Side-chain changes in a nanobody against a Serratia winged helix-turn-helix protein

A phenylalanine on a strand of the target lies in the middle of this site, surrounded by side chains from the starting nanobody's CDR1 and CDR2. The target is a winged helix-turn-helix domain-containing protein from Serratia, possibly just one domain of it. Every structure here, and every verdict on whether binding rises, falls or holds, is computed rather than measured.

Target: MMTDSREEKLYGFIINGNVQLDIANRRLSRFYSPTEKSALFAYVMLNKTMLQLLIYLLENACRNEISSKEDILRHLWDEQEDFSSNQRLWQVMKELKLKLKAIELPSDFIVSIKGKGYSVKEYSIVALFYK

Starting nanobody: EVQLVESGGGLVQAGGSLRLSCAASGFTSGPLVTYWYRQAPGKEREWVAAIFVLGGTFYADSVKGRFTISRDNSKNTVYLQMNSLKPEDTAVYYCNVVVPAGPQKVENYWGQGTQVTVSS

Co-folded model of the target and the binder:
């Protein structure tokens, strides 16, 4: 459980120790070890919808849960699955994946699981909360 | 007006401790990462430690276990606690702050440096 029934405020995630999602700033950042490369840092910005999709996927991944398409559509837009909502989700997912690639997360960071939905590949994911 | 001011350097005997500060002002955006670097006379500048915007920390092998980087966001200040100092740690220490400068672009700012001298 990423949160209990108390009013904890999620403010970010750390992925594999070297990628940080900053929720307030809608920013994904990747740190490179200076001993490895001259390019020490990269970041991308997410719009509100991409951010909310990524948060949902990461929260479910922290609970070892698959994110069904139906639940994603309800969470993001309070919509049922139909042609229009499926196309909208597909487009947002495509755009999110391009942002992830720009900070060099693997193309299979978000995986489609046939008949079930989407999951995040087994990476170290740490949710960050204020008290 | 963007400013970075390092402080806390000085002369200390081997085995001693110092705490360096890097105080930042004038930034319109919070830093993405802050680094400490050092440069000894006649040598190339070398990376020492890093602190990422949400708190992840990283260290060069030569200082791991002896130095600790930290941040106080209320003061916009990054610290380097240096323990068990050796004469080999003698250098000018610089902070380097990386901030957003547009879509997928960054700017780097450097302080003027603070001298650390460790006597045997």
């Amino acid at each position: 459980m990423m949160t209990d029934s108390r009013e904890e405020k999620l403010y970010g995630f750390i992925i594999n120790g070297n990628v940080q999602l900053d929720i307030a700033n809608r920013r994904l950042s990747r740190f490179y070890s200076p001993t490895e490369k001259s390019a020490l840092f990269a970041y991308v910005m997410l719009n509100k919808t991409m951010l909310q999709l990524l948060i949902y996927l990461l929260e479910n991944a922290c609970r070892n849960e698959i994110s069904s398409k139906e639940d994603i559509l309800r969470h993001l837009w309070d919509e049922q699955e139909d042609f229009s909502s499926n196309q909208r989700l597909w487009q947002v997912m495509k755009e999110l994946k391009l942002k992830l690639k720009a900070i060099e997360l693997p193309s299979d960071f978000i995986v489609s699981i046939k008949g079930k939905g989407y999951s995040v590949k087994e990476y170290s994911i740490v949710a960050l909360f204020y008290k | 007006e963007v400013q970075l001011v390092e402080s806390g350097g000085g002369l200390v005997q081997a085995g001693g401790s110092l705490r360096l500060s890097c105080a930042a002002s004038g930034f319109t955006s919070g830093p993405l990462v802050t680094y400490w670097y050092r440069q000894a006379p006649g040598k190339e500048r070398e990376w020492v430690a890093a602190i990422f915007v949400l708190g992840g920390t990283f260290y060069a092998d030569s200082v791991k276990g002896r130095f600790t980087i930290s941040r106080d966001n209320s003061k916009n200040t990054v610290y380097l606690q240096m323990n068990s100092l050796k004469p080999e740690d003698t250098a000018v220490y610089y902070c380097n702050v990386v901030v957003p400068a547009g879509p997928q672009k960054v700017e780097n700012y450097w302080g003027q440096g603070t001298q650390v001298t460790v006597s045997s």

Numbering runs sequentially along each chain, with no antibody scheme. That phenylalanine is target Phe31. Nearby, CDR1 covers target Phe41, CDR2 reaches target Gln20, and CDR3 runs beside target Tyr43. All substitutions are in the nanobody, and each mutant is built on and compared with the incumbent, the best design so far.

1. Y35Q replaces a CDR1 tyrosine that rests against target Phe31. Where this substitution is made, predicted affinity is roughly preserved. The glutamine only grazes target Phe31 and Leu40, while binder Phe52 picks up target Asn18. A ring at position 35 therefore looks dispensable, but with no clear gain the incumbent keeps Tyr35.

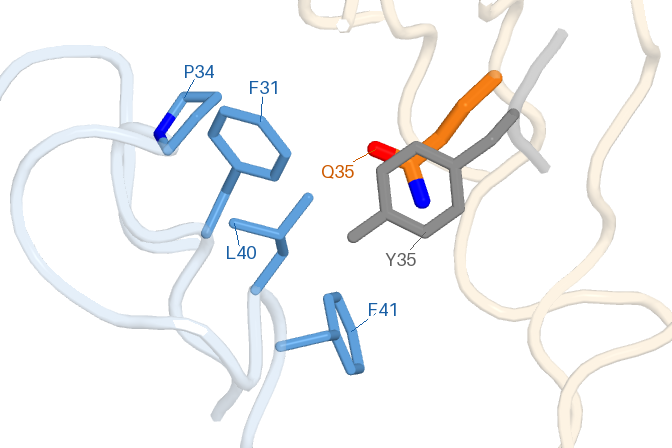
Y35Q near target Phe31, Pro34, Leu40 and Phe41, with the old side chain gray, the new one orange and target residues blue. These views use one predicted model apiece and draw its polar contacts as dashes; the description keeps to bonds found in a majority of the models.

2. Q104E puts a negative charge on a CDR3 residue that touches target Val44. Carrying it, the modelled complex appears more stable than the incumbent. Glu104 keeps that contact, forms a salt bridge with target Lys99, and makes backbone-mediated hydrogen bonds with target Tyr43 and Met45. Glutamine and glutamate are nearly the same shape, so charge pairing is the likely benefit. Q104E is carried forward.

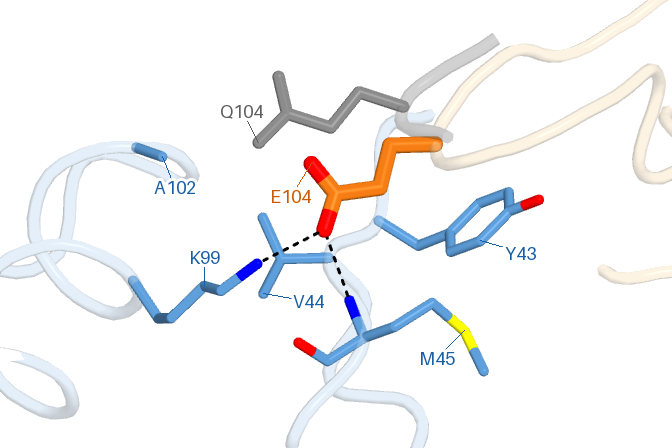
Q104E with target Tyr43, Val44, Met45 and Lys99.

3. V98I and K105F both alter CDR3, where Val98 lies against target Phe41 and Lys105 brushes target Tyr43. In this mutant, the predicted interaction is greatly weakened, and the incumbent stays. No reliable bound arrangement emerges, so there are no new contacts to explain the loss or assign it to either substitution.

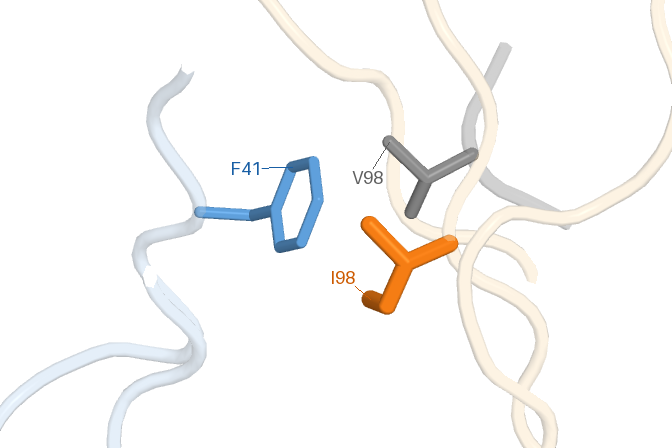
V98I beside target Phe41.

4. L32V shortens a CDR1 leucine that spans target Arg27, Phe41 and Tyr43, and F58Q removes a CDR2 ring from target Gly17, Asn18 and Phe31. It seems from the prediction that this mutant binds far less strongly than the incumbent, and it is dropped. Its placement is uncertain. Losing nonpolar surface at both patches is a plausible cause, though either change might suffice.

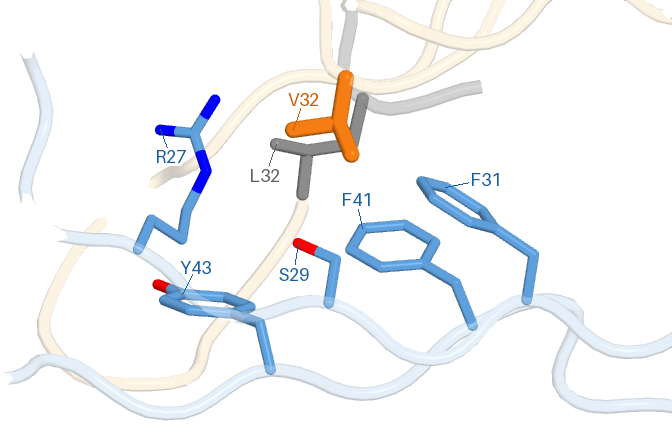
L32V among target Arg27, Phe31, Phe41 and Tyr43.

5. P100V replaces a CDR3 proline in light contact with target Tyr43. With valine here, computed affinity slips, so Pro100 remains. Val100 only skims target Arg27 and Tyr43, which explains little. Proline restricts the backbone, and may be helping to hold the loop in shape.

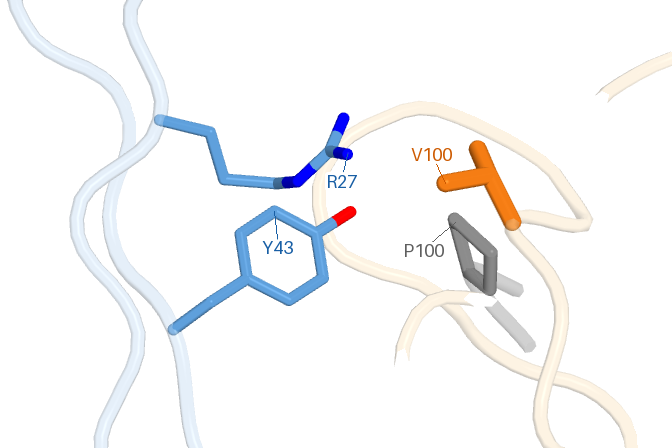
P100V next to target Arg27 and Tyr43.

6. F52N and L54S make CDR2 more polar. Phe52 contacts target Asn18, Gln20, Phe31 and Phe41, while Leu54 sits among target Tyr11, Gln20, Asp22 and Leu128, with a backbone hydrogen bond to Gln20. Carrying both, the complex is predicted to be much less stable than the incumbent, and neither is kept. The binding geometry is unresolved, but small polar side chains probably cannot cover these surfaces as the hydrophobic ones do.

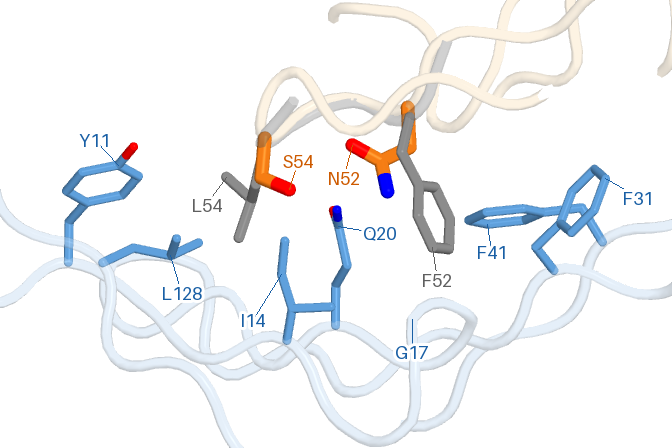
F52N and L54S, overlaid on the earlier design's pose, with target Tyr11, Gln20, Phe31, Phe41 and Leu128.

7. L32Y enlarges the CDR1 residue lying on target Arg27, Phe41 and Tyr43, and G102Y adds a ring to a CDR3 glycine whose backbone hydrogen-bonds to that same Tyr43. In this mutant, the computed interaction is severely weakened, and the incumbent stands. No trustworthy pose is available. The rings may crowd this region, or the loop may need glycine's backbone freedom.

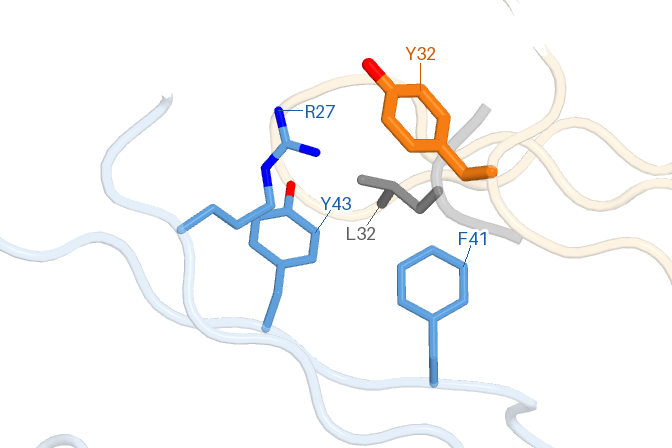
L32Y with target Arg27, Phe41 and Tyr43.

8. F52Y adds a hydroxyl to the CDR2 ring that meets target Asn18, Gln20, Phe31 and Phe41. The mutant seems, as modelled, to bind less strongly than the incumbent, and is set aside. Yet Tyr52 keeps those neighbours and hydrogen-bonds to the backbone of target Asn18 and Phe31, while binder Tyr35 gains target Leu40. The contacts alone do not explain the decline. Perhaps the new bonds fail to repay the cost of stripping water from the hydroxyl and fitting it in.

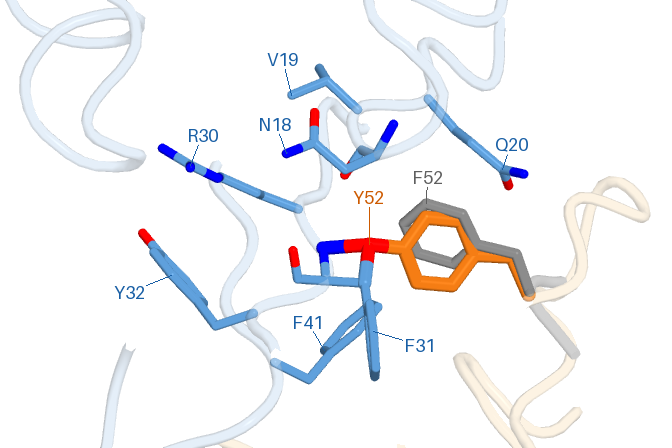
F52Y among target Asn18, Gln20, Phe31 and Phe41.

9. F52L trades that same ring for leucine, and V106I enlarges a CDR3 residue resting on target Tyr43. Where both are made, predicted affinity climbs sharply, and the pair is carried forward. Leu52 holds target Gln20 and Phe31 but lets go of Asn18 and Phe41, and Ile106 stays on target Tyr43. Leucine may fit more comfortably, or isoleucine may cover the tyrosine better; their contributions cannot be separated.

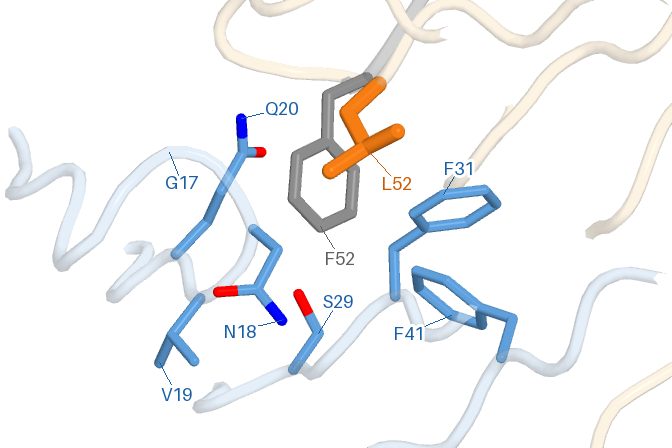
F52L with target Asn18, Gln20, Phe31 and Phe41.

10. V33S replaces the CDR1 valine on target Phe41, and L52I moves the branch point of the side chain touching target Gln20 and Phe31. Carrying these, the modelled complex appears far less stable than the incumbent, which is retained. The nanobody cannot be placed with confidence. Serine may sacrifice hydrophobic contact, and isoleucine's branching next to the backbone may suit CDR2 poorly.

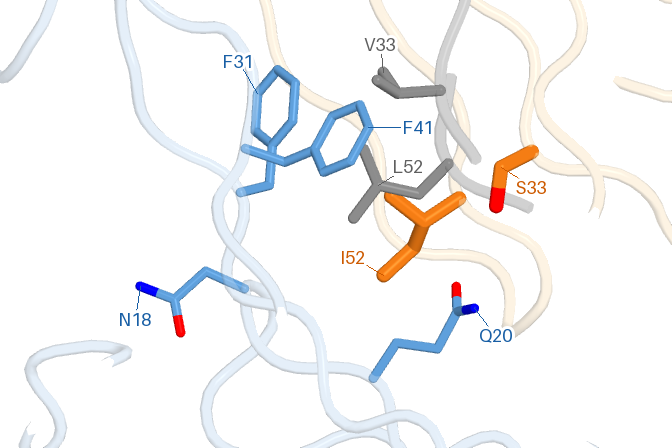
V33S and L52I near target Asn18, Gln20, Phe31 and Phe41.

11. L52V and F58S shrink two CDR2 residues, the first on target Gln20 and Phe31, the second on target Gly17, Asn18 and Phe31. In this mutant, the interaction is predicted to be much weaker, so both are discarded. Val52 keeps its partners, but Ser58 hardly reaches target Phe31. The framework also rearranges: binder Glu46 and Trp47 lose target Lys37, and Trp47 exchanges target Phe31 for Pro34. Uncovering target Phe31 is a likely cause, although valine may contribute.

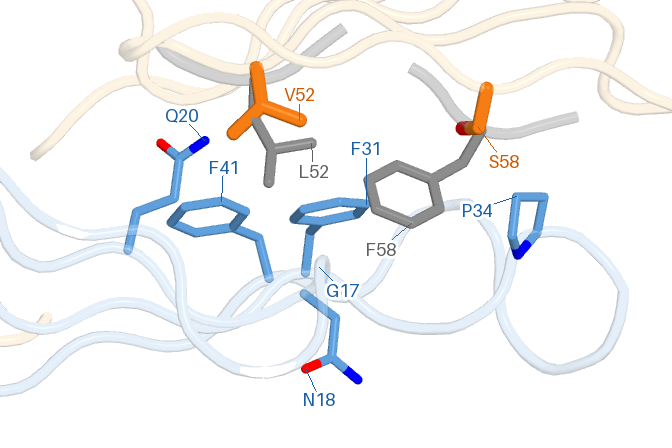
L52V and F58S with target Gly17, Asn18, Gln20 and Phe31.

12. Y35F removes the hydroxyl from a CDR1 ring now touching target Phe31 and Ala39, and L54F replaces the CDR2 leucine among target Tyr11, Gln20, Asp22 and Leu128. It seems that this mutant binds more strongly in the prediction, and it becomes the incumbent. Phe54 keeps those neighbours and the backbone hydrogen bond, while Phe35 meets target Phe31 and Leu40. Binder Trp47 leaves target Ser33 and Lys37 for Pro34 and Leu40. Fuller hydrophobic packing around either substitution could account for the gain.

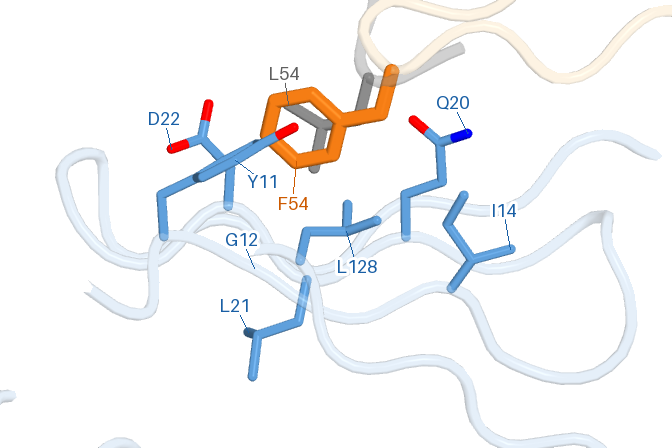
L54F among target Tyr11, Ile14, Gln20, Asp22 and Leu128.

13. L52F restores the ring where leucine now contacts target Asn18, Gln20, Phe31 and Phe41, and E104R reverses the CDR3 charge paired with target Lys99. Where these are made, computed affinity falls steeply, leaving the incumbent in place. Phe52 adds target Val19 and Arg30, but Arg104 retains only the backbone hydrogen bond to target Tyr43. The lost salt bridge probably matters, in line with mutant 2, though the ring may cost something too.

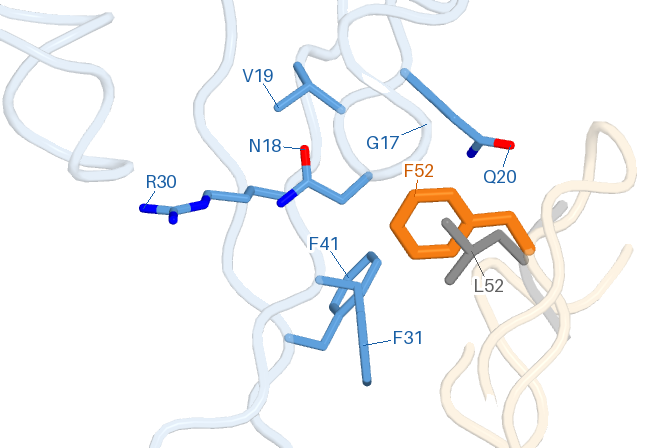
L52F with target Asn18, Val19, Gln20, Arg30, Phe31 and Phe41.

14. L52S puts serine in place of that leucine, and G55D adds an acid at a CDR2 glycine that just reaches target Gln20. Carrying both, the complex is expected to be far less stable than the incumbent, and neither survives. Ser52 only grazes target Gln20, Asp55 finds no lasting partner, and binder Phe54 loses its backbone hydrogen bond. This suggests both lost packing and a disturbed loop.

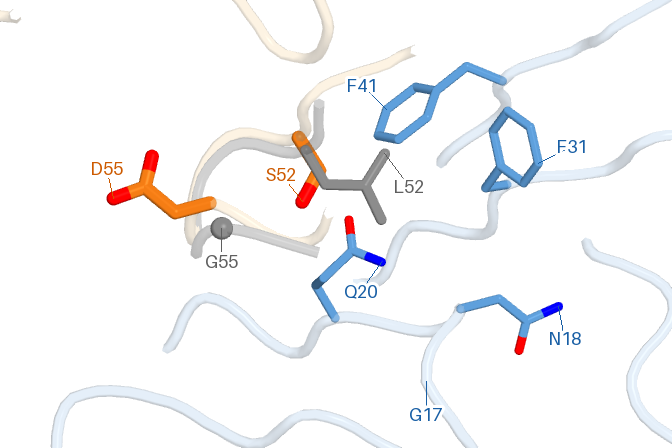
L52S and G55D near target Asn18, Gln20, Phe31 and Phe41.

15. G56S changes a CDR2 glycine at the edge of target Gln20, and P100I replaces the CDR3 proline, now settled on target Tyr43. In this mutant, the modelled interaction is greatly weakened, and the incumbent holds. Ser56 hydrogen-bonds to the backbone of target Gly17, and Ile100 contacts target Arg27 and Tyr43. However, that tyrosine loses its contact with binder Leu32 and its hydrogen bond with binder Gly102. That fits a loop-shaping role for proline, without clearing G56S.

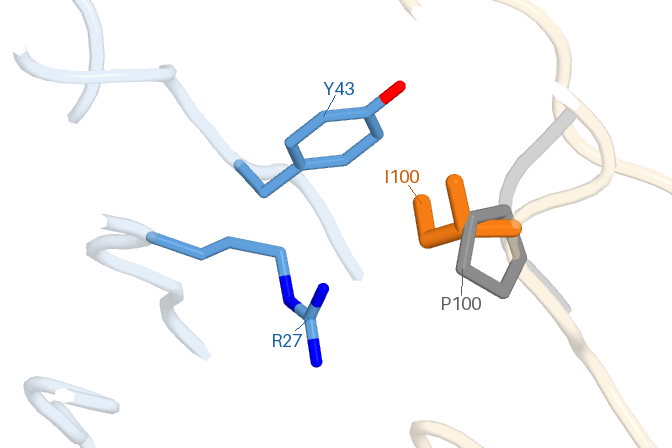
P100I beside target Arg27 and Tyr43.

16. V33F enlarges the CDR1 valine lying on target Phe41. This mutant seems, by computation, to bind much less strongly than the incumbent, so Val33 stays. Phe33 reaches target Ser29, Arg30 and Phe31 as well as Phe41. Binder Leu32 and Leu52 lose target Phe41, while binder Phe35, Val98 and Ile106 gain it. The ring probably displaces well-fitted neighbours, so the added contacts need not mean a better fit.

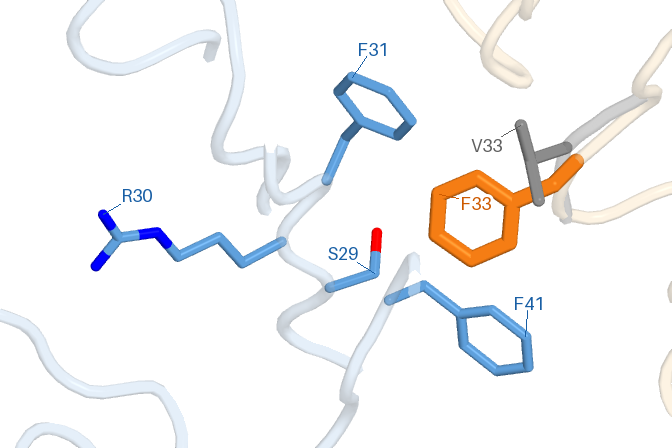
V33F with target Ser29, Arg30, Phe31 and Phe41.

17. G55L adds bulk at the CDR2 glycine bordering target Gln20, and P100G removes the CDR3 proline from target Tyr43. Where both are made, predicted affinity drops a long way, and the incumbent is unchanged. There is no dependable model of the complex. Restricting CDR2 or loosening CDR3 could each disfavour the bound shape.

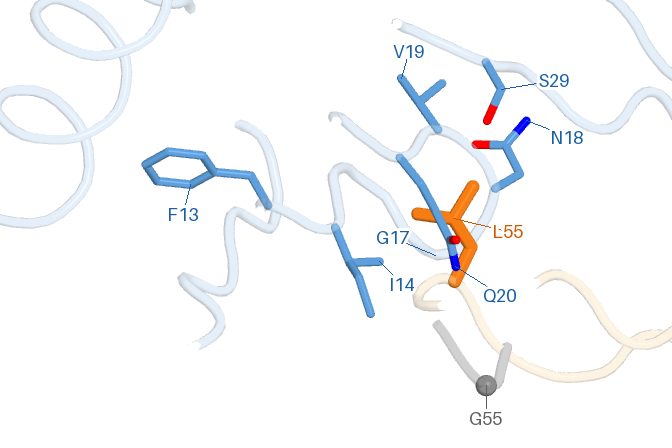
G55L, overlaid on the earlier design's pose, near target Ile14, Gly17, Asn18 and Gln20.

The best design overall carries Y35F, F52L, L54F, Q104E and V106I. It is predicted to bind far better than the starting nanobody, and its interface is modelled with confidence.

Final nanobody: EVQLVESGGGLVQAGGSLRLSCAASGFTSGPLVTFWYRQAPGKEREWVAAILVFGGTFYADSVKGRFTISRDNSKNTVYLQMNSLKPEDTAVYYCNVVVPAGPEKIENYWGQGTQVTVSS

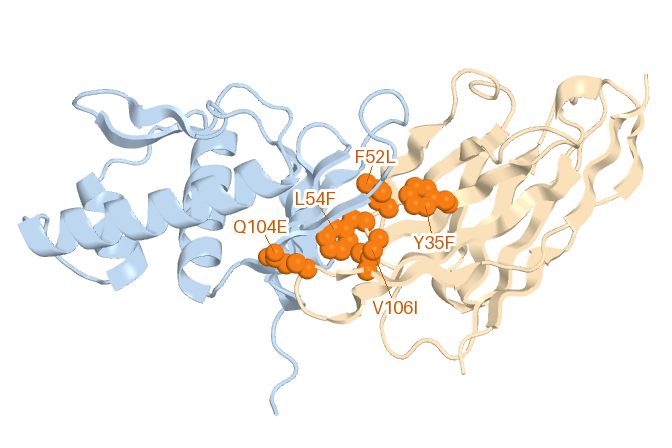
The whole final complex, with the target pale blue, the binder pale orange and side chains that differ from the start as orange spheres.

Around target Phe31 and Phe41, the predictions favor hydrophobic side chains of well-matched size: binder Leu32, a small Val33, Leu52, and the rings of Trp47 and Phe58. Leucine looks best at position 52, although it enters together with Ile106. Position 35 is more tolerant, accepting glutamine as well as a ring. Position 54 suits leucine or phenylalanine against target Tyr11 and Leu128, with its backbone bonded to target Gln20.

In CDR3, the predictions favor Glu104 opposite target Lys99, the only gain traced to a single substitution. Pro100 and Ile106 provide nonpolar cover for target Tyr43, while Gly102, Glu104 and Lys105 make backbone hydrogen bonds with it.

The predictions argue directly against a bulky ring at binder position 33, tyrosine at 52 and valine in place of Pro100. With less certainty, because the evidence comes from paired substitutions, they also discourage small or polar replacements at 33, 52, 54 and 58, a positive charge at 104, and side chains on the loop glycines at 55, 56 and 102.